The target is a DUF4060 family protein from Enterobacteriaceae; the sequence shown may be only one domain of it.

Target sequence: MRLINRGSKQSPVARQACAAALQEHYERFGDYGITGKSVDYMIRVDGTKLRVEIRNCQHSYIATPMDKPRRLRALASPVMGSRGKP

The binder is a nanobody, with residues numbered sequentially along the chain shown. Starting sequence: QVQLQESGGGLVQPGGSLRLSCAASGLTFSDSSMGWFRQAPGKEREFVAMIYPYGGPTDYADSVKGRFTISRDNGKNTVYLQMDSLKPEDTAVYYCAATRFYSPDYRDDDFWESWGQGTQVTVSS

Here is the predicted structure of the unmutated complex.
Amino acid sequence: MRLINRGSKQSPVARQACAAALQEHYERFGDYGITGKSVDYMIRVDGTKLRVEIRNCQHSYIATPMDKPRRLRALASPVMGSRGKP
Amino acid sequence: QVQLQESGGGLVQPGGSLRLSCAASGLTFSDSSMGWFRQAPGKEREFVAMIYPYGGPTDYADSVKGRFTISRDNGKNTVYLQMDSLKPEDTAVYYCAATRFYSPDYRDDDFWESWGQGTQVTVSS
């Protein structure tokens, strides 16, 4: 299985986030992949959450970071902030 | 609108067993990561167990490994926590949690998008 980190073309933070996502994905799924499937990771780097898309291929995992923050519905409700839950 | 509803809590003697259920709606359940957390009085909420989408890989807190089993039924949009060999230190409110994401940080409660209201588990002789 090849692990392809596209974060290295963007920034040190993006490279680190993609590397973490690839490591978690490979540890959990190994050489198992489905061509055309993608999964979303949320990775924290230096306190900032970064979305990483991993595209599963027959012979590779390809990690692509989001360059711009994406607002996620209900990701952080006011009641469920970084440490709290009602 | 995501809703998570826990059930199956109660009072049990040490060494006993309980099975918690969490019924989920308003999400694509098969594509969701599911987890269980617990909070004892005066303590921080702590990670118990998680299961990735599609009956994927699981993980457990060290304090419950070998005693608790997480599972999911994607046909019923339900996640379960089978709790065996219960101890007084397992006494807590148990919370179901859900997120669309995979993450190596699943032990941190701030990565989970949705939470249930909790169910009380009391282990007492």

Every structure and every change in binding described here was computed, not measured in a laboratory.

## Variant 1: Y54F, D105S, Y106E

This variant made one change in CDR2 and two in CDR3. In the parent sequence, Tyr54 made only slight contact with the target's Lys37, and Asp105 grazed the target's Arg44. Tyr106 did more: it hydrogen-bonded to the target's Arg28 and lay against it.

Together, the changes were predicted to impair binding, so the parent sequence stayed as it was. The model gave no reliable placement for the new side chains, so their contacts can't be described. One plausible factor is the loss of a negative charge near Arg44, since serine can't replace the carboxylate of Asp105.

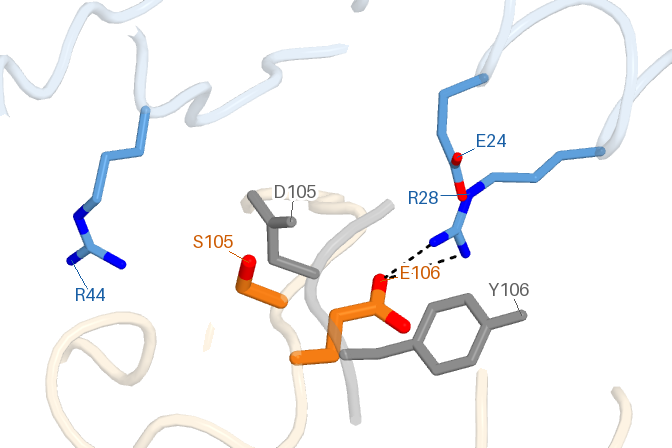
Y106E and D105S near the target's Glu24, Arg28 and Arg44, with the old side chains in gray, the new ones in orange and the target's residues in blue. In every panel, a dashed line is a polar contact in that particular model; the text follows the consensus of the predictions, so the two can differ.

## Variant 2: Y52K, D109E, D110N

Tyr52, in CDR2, hydrogen-bonded to the target's Glu24 and packed against Arg28. In CDR3, Asp110 formed a salt bridge with the target's Arg44, while its neighbor Asp109 had no steady contact with the target.

The combination was computed to be strongly unfavorable, and the parent sequence was kept. Again, no dependable pose emerged. Charge offers a likely explanation: Lys52 would bring a positive group close to Arg28, and the neutral Asn110 can't form a salt bridge with Arg44. The three changes were not separated, so their shares are unknown.

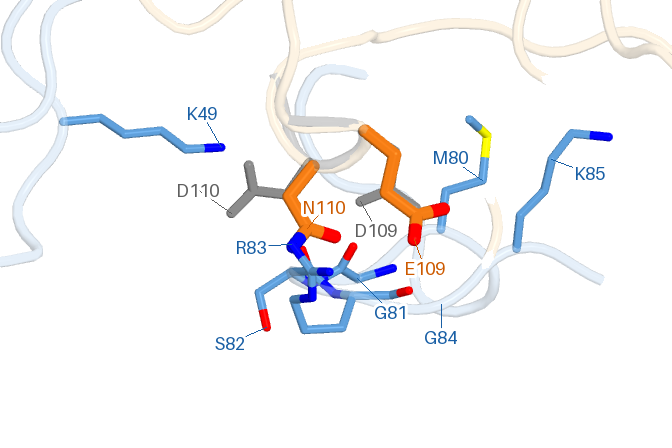
D110N and D109E laid onto the earlier design's pose, near target residues including Lys49, Met80 and Arg83.

## Variant 3: P104R, D108Q, D110H

All three positions are in CDR3. Pro104 packed against the target's Glu24 and Ile43, a small nonpolar contact at the edge of a strand. Asp108 and Asp110 both formed salt bridges with Arg44.

This variant, too, was predicted to impair binding severely, and the parent sequence carried on. The new side chains could not be placed with confidence. Removing two acidic partners of Arg44 at once probably weakened the charge pairing there, though P104R may have mattered as much.

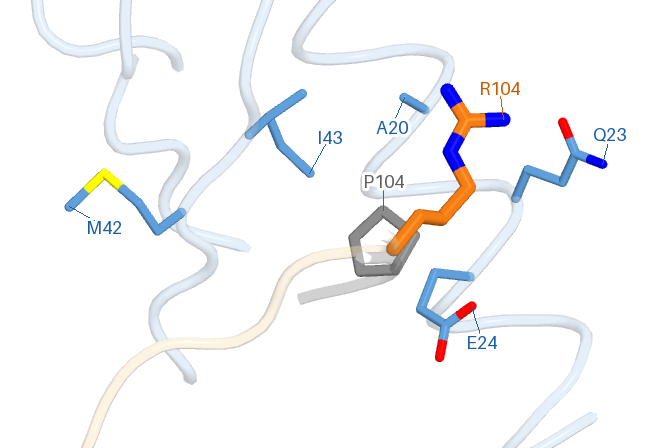
P104R laid onto the earlier design's pose, near target residues including Glu24, Met42 and Ile43.

## Variant 4: R100D, Y106E, E113I

Arg100 and Glu113 sat near the ends of CDR3. Arg100 lightly touched the target's Asp40 and Leu72, and Glu113 brushed Arg73 and Ala74. Tyr106 still held Arg28 through a hydrogen bond and packing.

Binding was predicted to be impaired, and the parent sequence was retained. This time the pose could be read, and it had shifted. Asp100 gained a salt bridge with the target's Arg51, Glu106 formed one with Arg28, and Ile113 packed against Arg71 and Leu72. Pro57, in CDR2, lost its packing on Arg28. New salt bridges evidently did not guarantee a better prediction. Glu106 supplies charge but not the broad aromatic surface of tyrosine, which may be part of the reason.

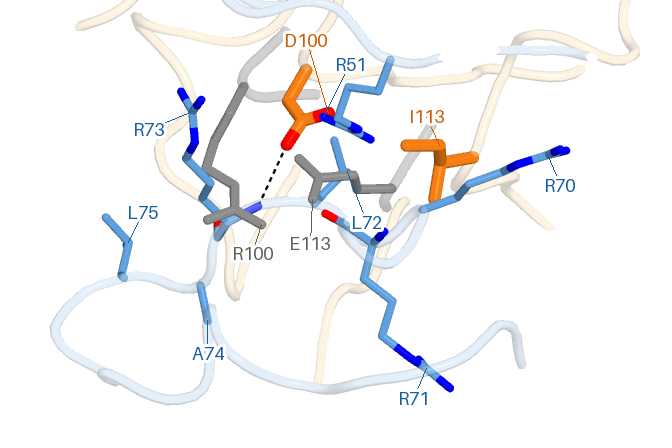
R100D and E113I near target residues including Arg51, Arg71, Leu72 and Arg73.

## Variant 5: Y54L, D105E

This variant returned to two positions at which the parent sequence made only marginal contacts: Tyr54 with Lys37, and Asp105 with Arg44.

The pair was predicted to improve binding by a large margin, and both changes were carried forward into a new parent sequence. Leu54 now packed against the target's Ile34, and Glu105 formed a salt bridge with Arg44 as the pose shifted. A likely reason is that glutamate keeps the negative charge of aspartate on a longer side chain, while leucine offers a nonpolar surface to Ile34. The data don't show which change contributed more.

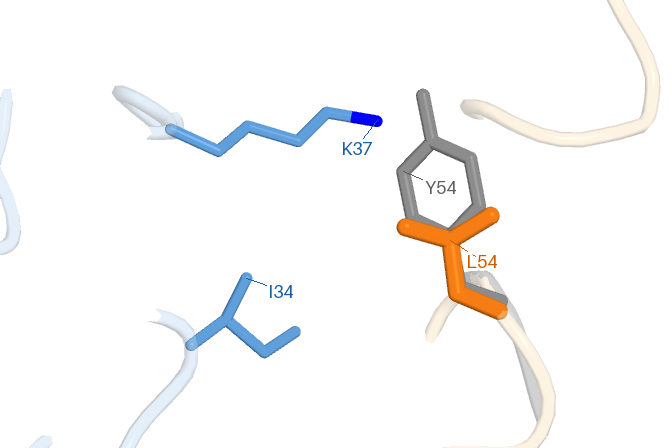
Y54L near the target's Ile34 and Lys37, with the old binder laid onto the new pose.

## Variant 6: E113M, S114L

Glu113 and Ser114 lie at the end of CDR3, and in the new parent sequence neither had a steady contact with the target. Both changes replaced a polar side chain with a larger or more nonpolar one.

The result was computed to be highly unfavorable, leaving the parent sequence unchanged. Yet both new residues found something to touch: Met113 packed against the target's Ala74, and Leu114 against Leu75. The pose moved as well. These added contacts don't explain the outcome, and a gain in nonpolar contact at the rim clearly was not enough.

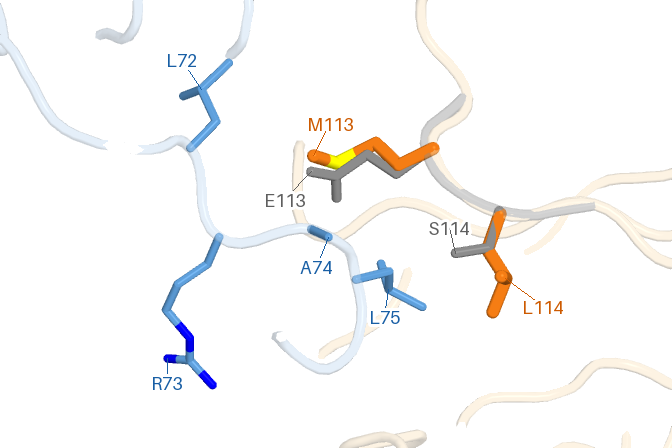
E113M and S114L near the target's Leu72, Arg73, Ala74 and Leu75, with the old binder laid onto the new pose.

## Variant 7: Y52I, S114T

Tyr52 was hydrogen-bonded to the target's Glu24 and packed on Arg28. Ser114 remained without a steady partner.

Binding was predicted to be greatly impaired, so neither change was kept. Ile52 made only passing contact with Arg28, and Thr114 still touched nothing steadily. In the shifted pose, Pro57 lost its packing on Arg28 and Phe29, and Tyr106 lost its hydrogen bond to Arg28, although Tyr102 gained packing there. Isoleucine has neither a hydroxyl group nor an aromatic ring, which probably explains the loss of Tyr52's own contacts.

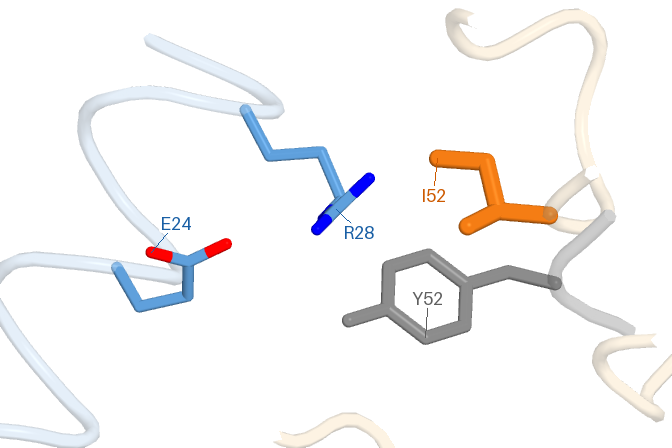
Y52I near the target's Glu24 and Arg28.

## Variant 8: D59S, Y106I, F111Y

Asp59, in CDR2, formed a salt bridge with the target's Arg28, the same residue that Tyr106 contacted from CDR3. Phe111, farther along CDR3, packed on the target's Met42.

The three changes together were computed to be very unfavorable, and the parent sequence remained in place. No trustworthy pose was available for the new residues. The likeliest weakness is at Arg28, because serine carries no charge to pair with it and isoleucine can't form a side-chain hydrogen bond. The effect of F111Y can't be separated from the others.

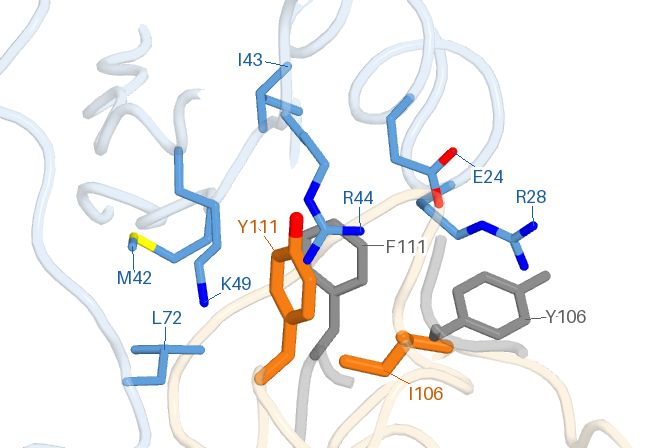
F111Y and Y106I near target residues including Arg28, Met42, Arg44 and Lys49.

## Variant 9: S33N, G55R

Ser33, in CDR1, and Gly55, in CDR2, had no steady contact with the target. The second change placed a long, positively charged side chain where there had been none.

This pair was predicted to impair binding, and the parent sequence was not updated. Arg55 did reach the target, packing against Tyr32, while Asn33 remained without a steady contact. The pose shifted, and Tyr52 lost its hydrogen bond to Glu24. That loss may have offset the new contact, but the model doesn't show which change caused it.

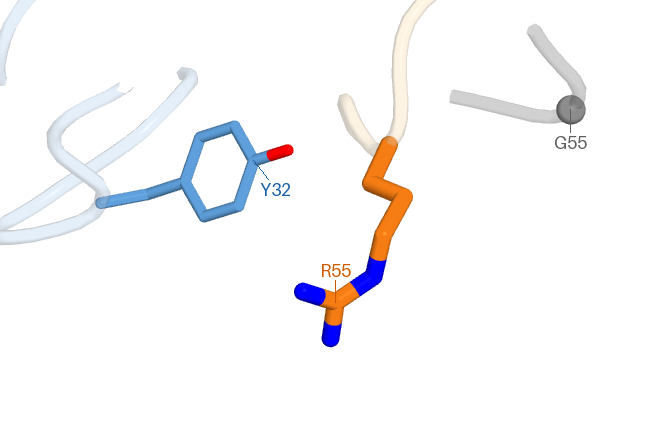
G55R near the target's Tyr32, with the old binder laid onto the new pose.

## Variant 10: F101K, Y102W, D110E

These CDR3 residues made extensive contacts. Phe101 packed on the target's Asp40, Tyr41, Met42 and Arg51. Tyr102 packed on Phe29, Val39 and Tyr41, while its backbone hydrogen-bonded to the backbone of Asp40 and Met42. Asp110 formed salt bridges with Arg44 and Lys49, plus a hydrogen bond from its own backbone to Lys49.

A large loss of binding was predicted, and the parent sequence stood. The new side chains had no reliable placement. Lys101 would replace an aromatic ring with a positive charge near Arg51, a plausible source of trouble. Y102W and D110E kept aromatic and acidic character respectively, but their separate effects are unknown.

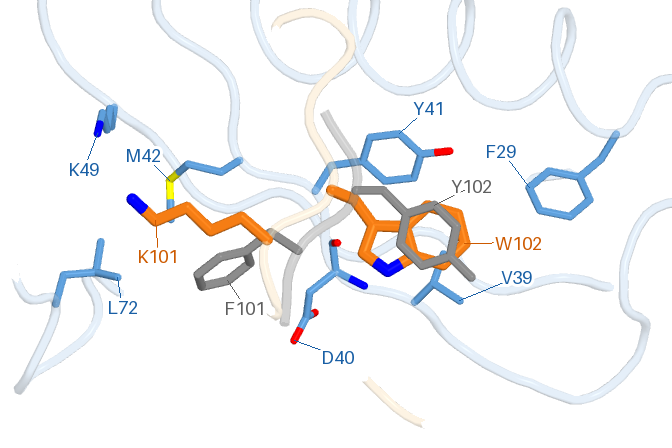
Y102W and F101K laid onto the earlier design's pose, near target residues including Phe29, Asp40, Tyr41 and Met42.

## Variant 11: G56N, F111M, W112Y

Phe111 packed on the target's Met42. Gly56, in CDR2, and Trp112, next to Phe111 in CDR3, had no steady target contact.

The combination was predicted to be strongly detrimental to binding, and the parent sequence was left alone. Met111 itself kept Met42 and added Arg44, while Asn56 and Tyr112 remained without steady contacts. Elsewhere, Pro57 lost its packing on Arg28 and Phe29, and Tyr106 lost its hydrogen bond to Arg28; Tyr52 gained one to the same arginine. Those losses may account for the result, though the contacts don't reveal what triggered them.

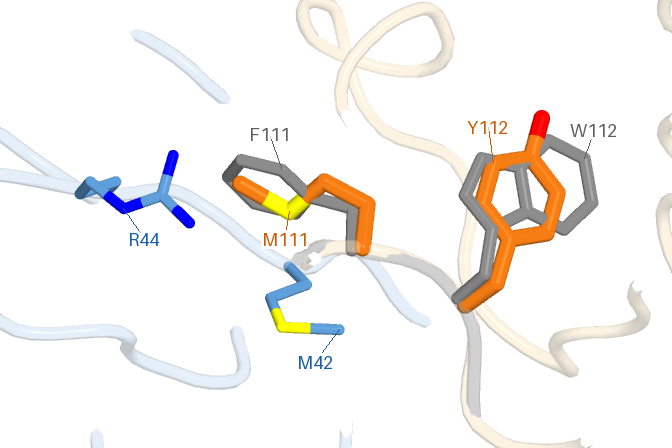
F111M and W112Y near the target's Met42 and Arg44, with the old binder laid onto the new pose.

## Variant 12: P104R, W112V

Pro104 was still packed against the target's Glu24 and Ile43. Trp112 still made no steady contact of its own.

The two changes were computed to be markedly unfavorable, and neither was adopted. No dependable pose was found. Arg104 could in principle pair with Glu24, but a long, charged side chain is a poor substitute for compact proline beside Ile43. That is a possible reason, not an isolated one, because W112V was changed at the same time.

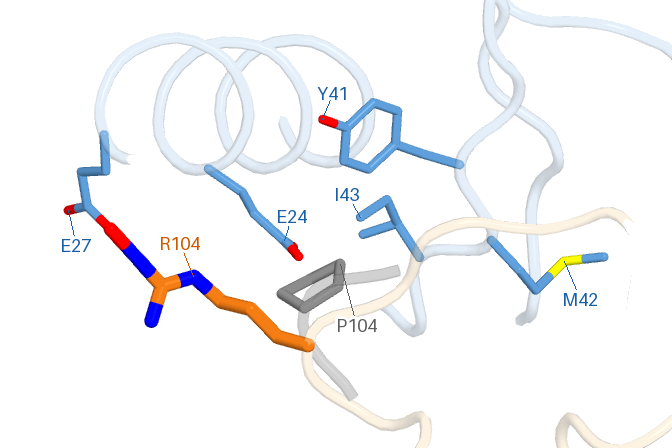
P104R near the target's Glu24, Glu27, Tyr41, Met42 and Ile43.

## Variant 13: G55R, G56N, P57L

Three neighboring CDR2 residues changed here. Gly55 and Gly56 had no steady contact with the target, whereas Pro57 packed on Arg28 and Phe29.

The set was predicted to improve binding, and all three changes joined the parent sequence. Leu57 covered the same two residues as proline had, Arg55 lightly touched Phe29 and Tyr32, and Asn56 made no steady contact. With the shift in pose, Glu105 added packing on Arg44, but Tyr52 lost its contacts with Glu24 and Arg28. Closer engagement of Arg44 may have helped; otherwise the contacts leave much of the gain unexplained.

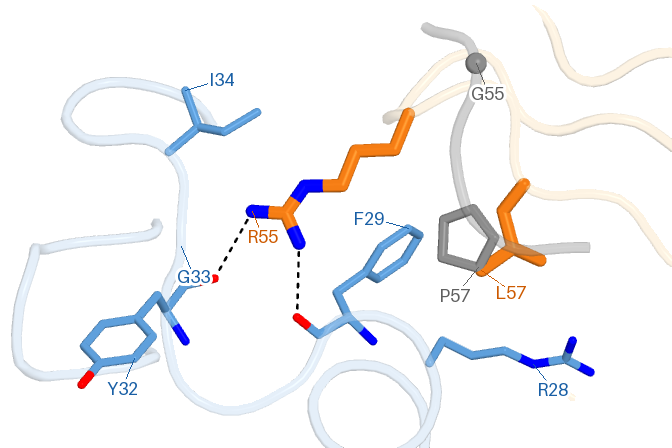
P57L and G55R near target residues including Arg28, Phe29 and Tyr32.

## Variant 14: S33N, F111M

Ser33 still had no steady target contact in the updated parent sequence, and Phe111 still packed on Met42.

Binding was predicted to be essentially unchanged, so the parent sequence was kept. Met111 packed on Met42, Arg44 and Lys49, while Asp110 lost its salt bridge with Lys49. Asn33 remained uninvolved. Methionine is also large and nonpolar, which probably lets it cover the same part of Met42.

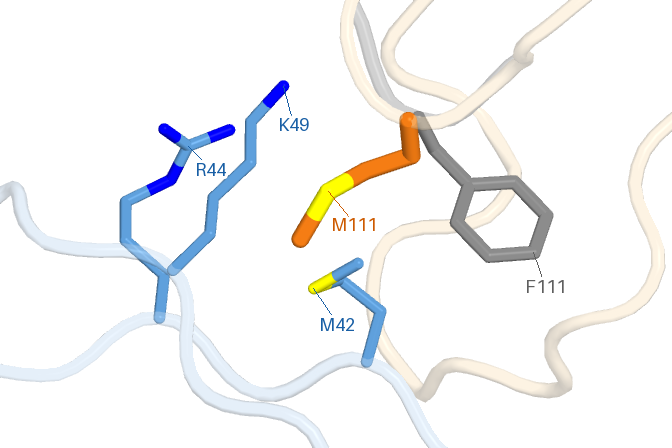
F111M near the target's Met42, Arg44 and Lys49.

## Variant 15: L57P, D108E

The first change restored the earlier proline in place of Leu57, which packed on Arg28 and Phe29. The second lengthened Asp108, which formed a salt bridge with Arg44.

No meaningful difference in binding was predicted, and the parent sequence retained Leu57 and Asp108. Pro57 packed on the same two target residues. Glu108 lost its steady contact, and Asp110 lost its salt bridge with Lys49. In compensation, Tyr52 regained its contacts with Glu24 and Arg28, and Asp31 formed a salt bridge with Lys37. These gains and losses may have roughly balanced.

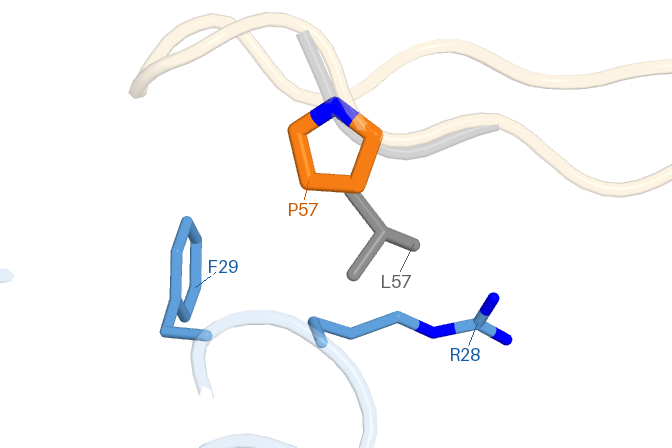
L57P near the target's Arg28 and Phe29, with the old binder laid onto the new pose.

## Variant 16: Y102G, P104E, Y106H

All three CDR3 residues were in close contact with the target. Tyr102 packed on Phe29, Val39 and Tyr41, Pro104 on Glu24 and Ile43, and Tyr106 on Arg28, to which it also hydrogen-bonded.

This variant was predicted to impair binding drastically, and the parent sequence was unchanged. The new side chains had no reliable placement. Glycine has no side chain to replace the aromatic packing of Tyr102, a likely contributor, although the three effects can't be separated.

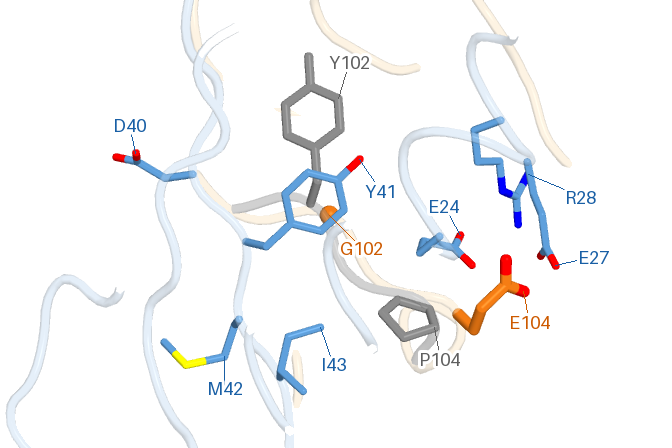
Y102G and P104E laid onto the earlier design's pose, near target residues including Glu24, Tyr41, Met42 and Ile43.

## What this target wants from a binder

The best design overall was the parent sequence left after the last variant. It combined Y54L, G55R, G56N, P57L and D105E, and was predicted to bind far better than the starting sequence.

Final sequence: QVQLQESGGGLVQPGGSLRLSCAASGLTFSDSSMGWFRQAPGKEREFVAMIYPLRNLTDYADSVKGRFTISRDNGKNTVYLQMDSLKPEDTAVYYCAATRFYSPEYRDDDFWESWGQGTQVTVSS

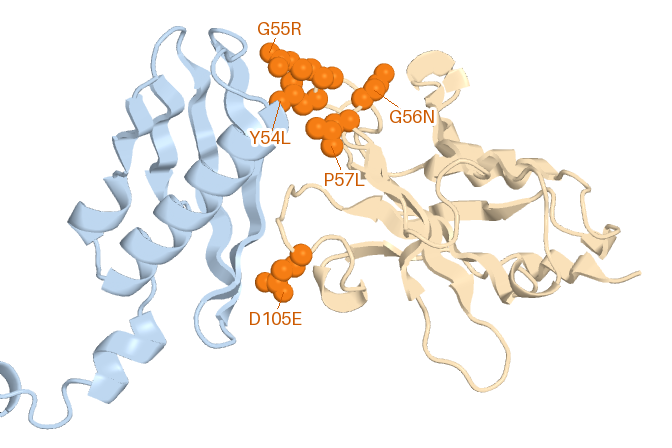
The whole final complex, with the target in pale blue, the binder in pale orange and the side chains that differ from the start as orange spheres.

The predictions favor a CDR3 that lies along the target's strand from Val39 to Arg44. Phe101 and Tyr102 supply aromatic packing there, Ser103 hydrogen-bonds to the backbone of Met42, and Pro104 fits against Glu24 and Ile43. Every combination that altered Phe101, Tyr102 or Pro104 was predicted to be much worse, though none was tested alone. A compact residue at 104 looks safer than a long, charged one. At position 111, a large nonpolar side chain suits Met42, and methionine seemed to serve about as well as phenylalanine in one pairing.

Positive charge on the target calls for acids on the binder. Glu105, Asp108 and Asp110 surround Arg44, and Asp110 also reaches Lys49. The longer acid was part of a large gain at 105, but D108E lost its contact without a predicted net cost, so no single salt bridge should be assumed essential. Tyr106 is worth keeping against Arg28: glutamate, isoleucine and histidine all appeared in weaker combinations.

In CDR2, nonpolar side chains at 54 and 57 suit the area around Phe29, with leucine and proline looking interchangeable at 57. Tyr52 is less clear-cut. Replacing it accompanied large losses, yet the best design does without its steady contacts.

Finally, be wary of changes at 112, 113 and 114. These residues touch the target little, but every combination that altered them was predicted to be worse. New contacts or salt bridges there and at 100 did not rescue binding, so a contact gained is worth little if the rest of the interface suffers.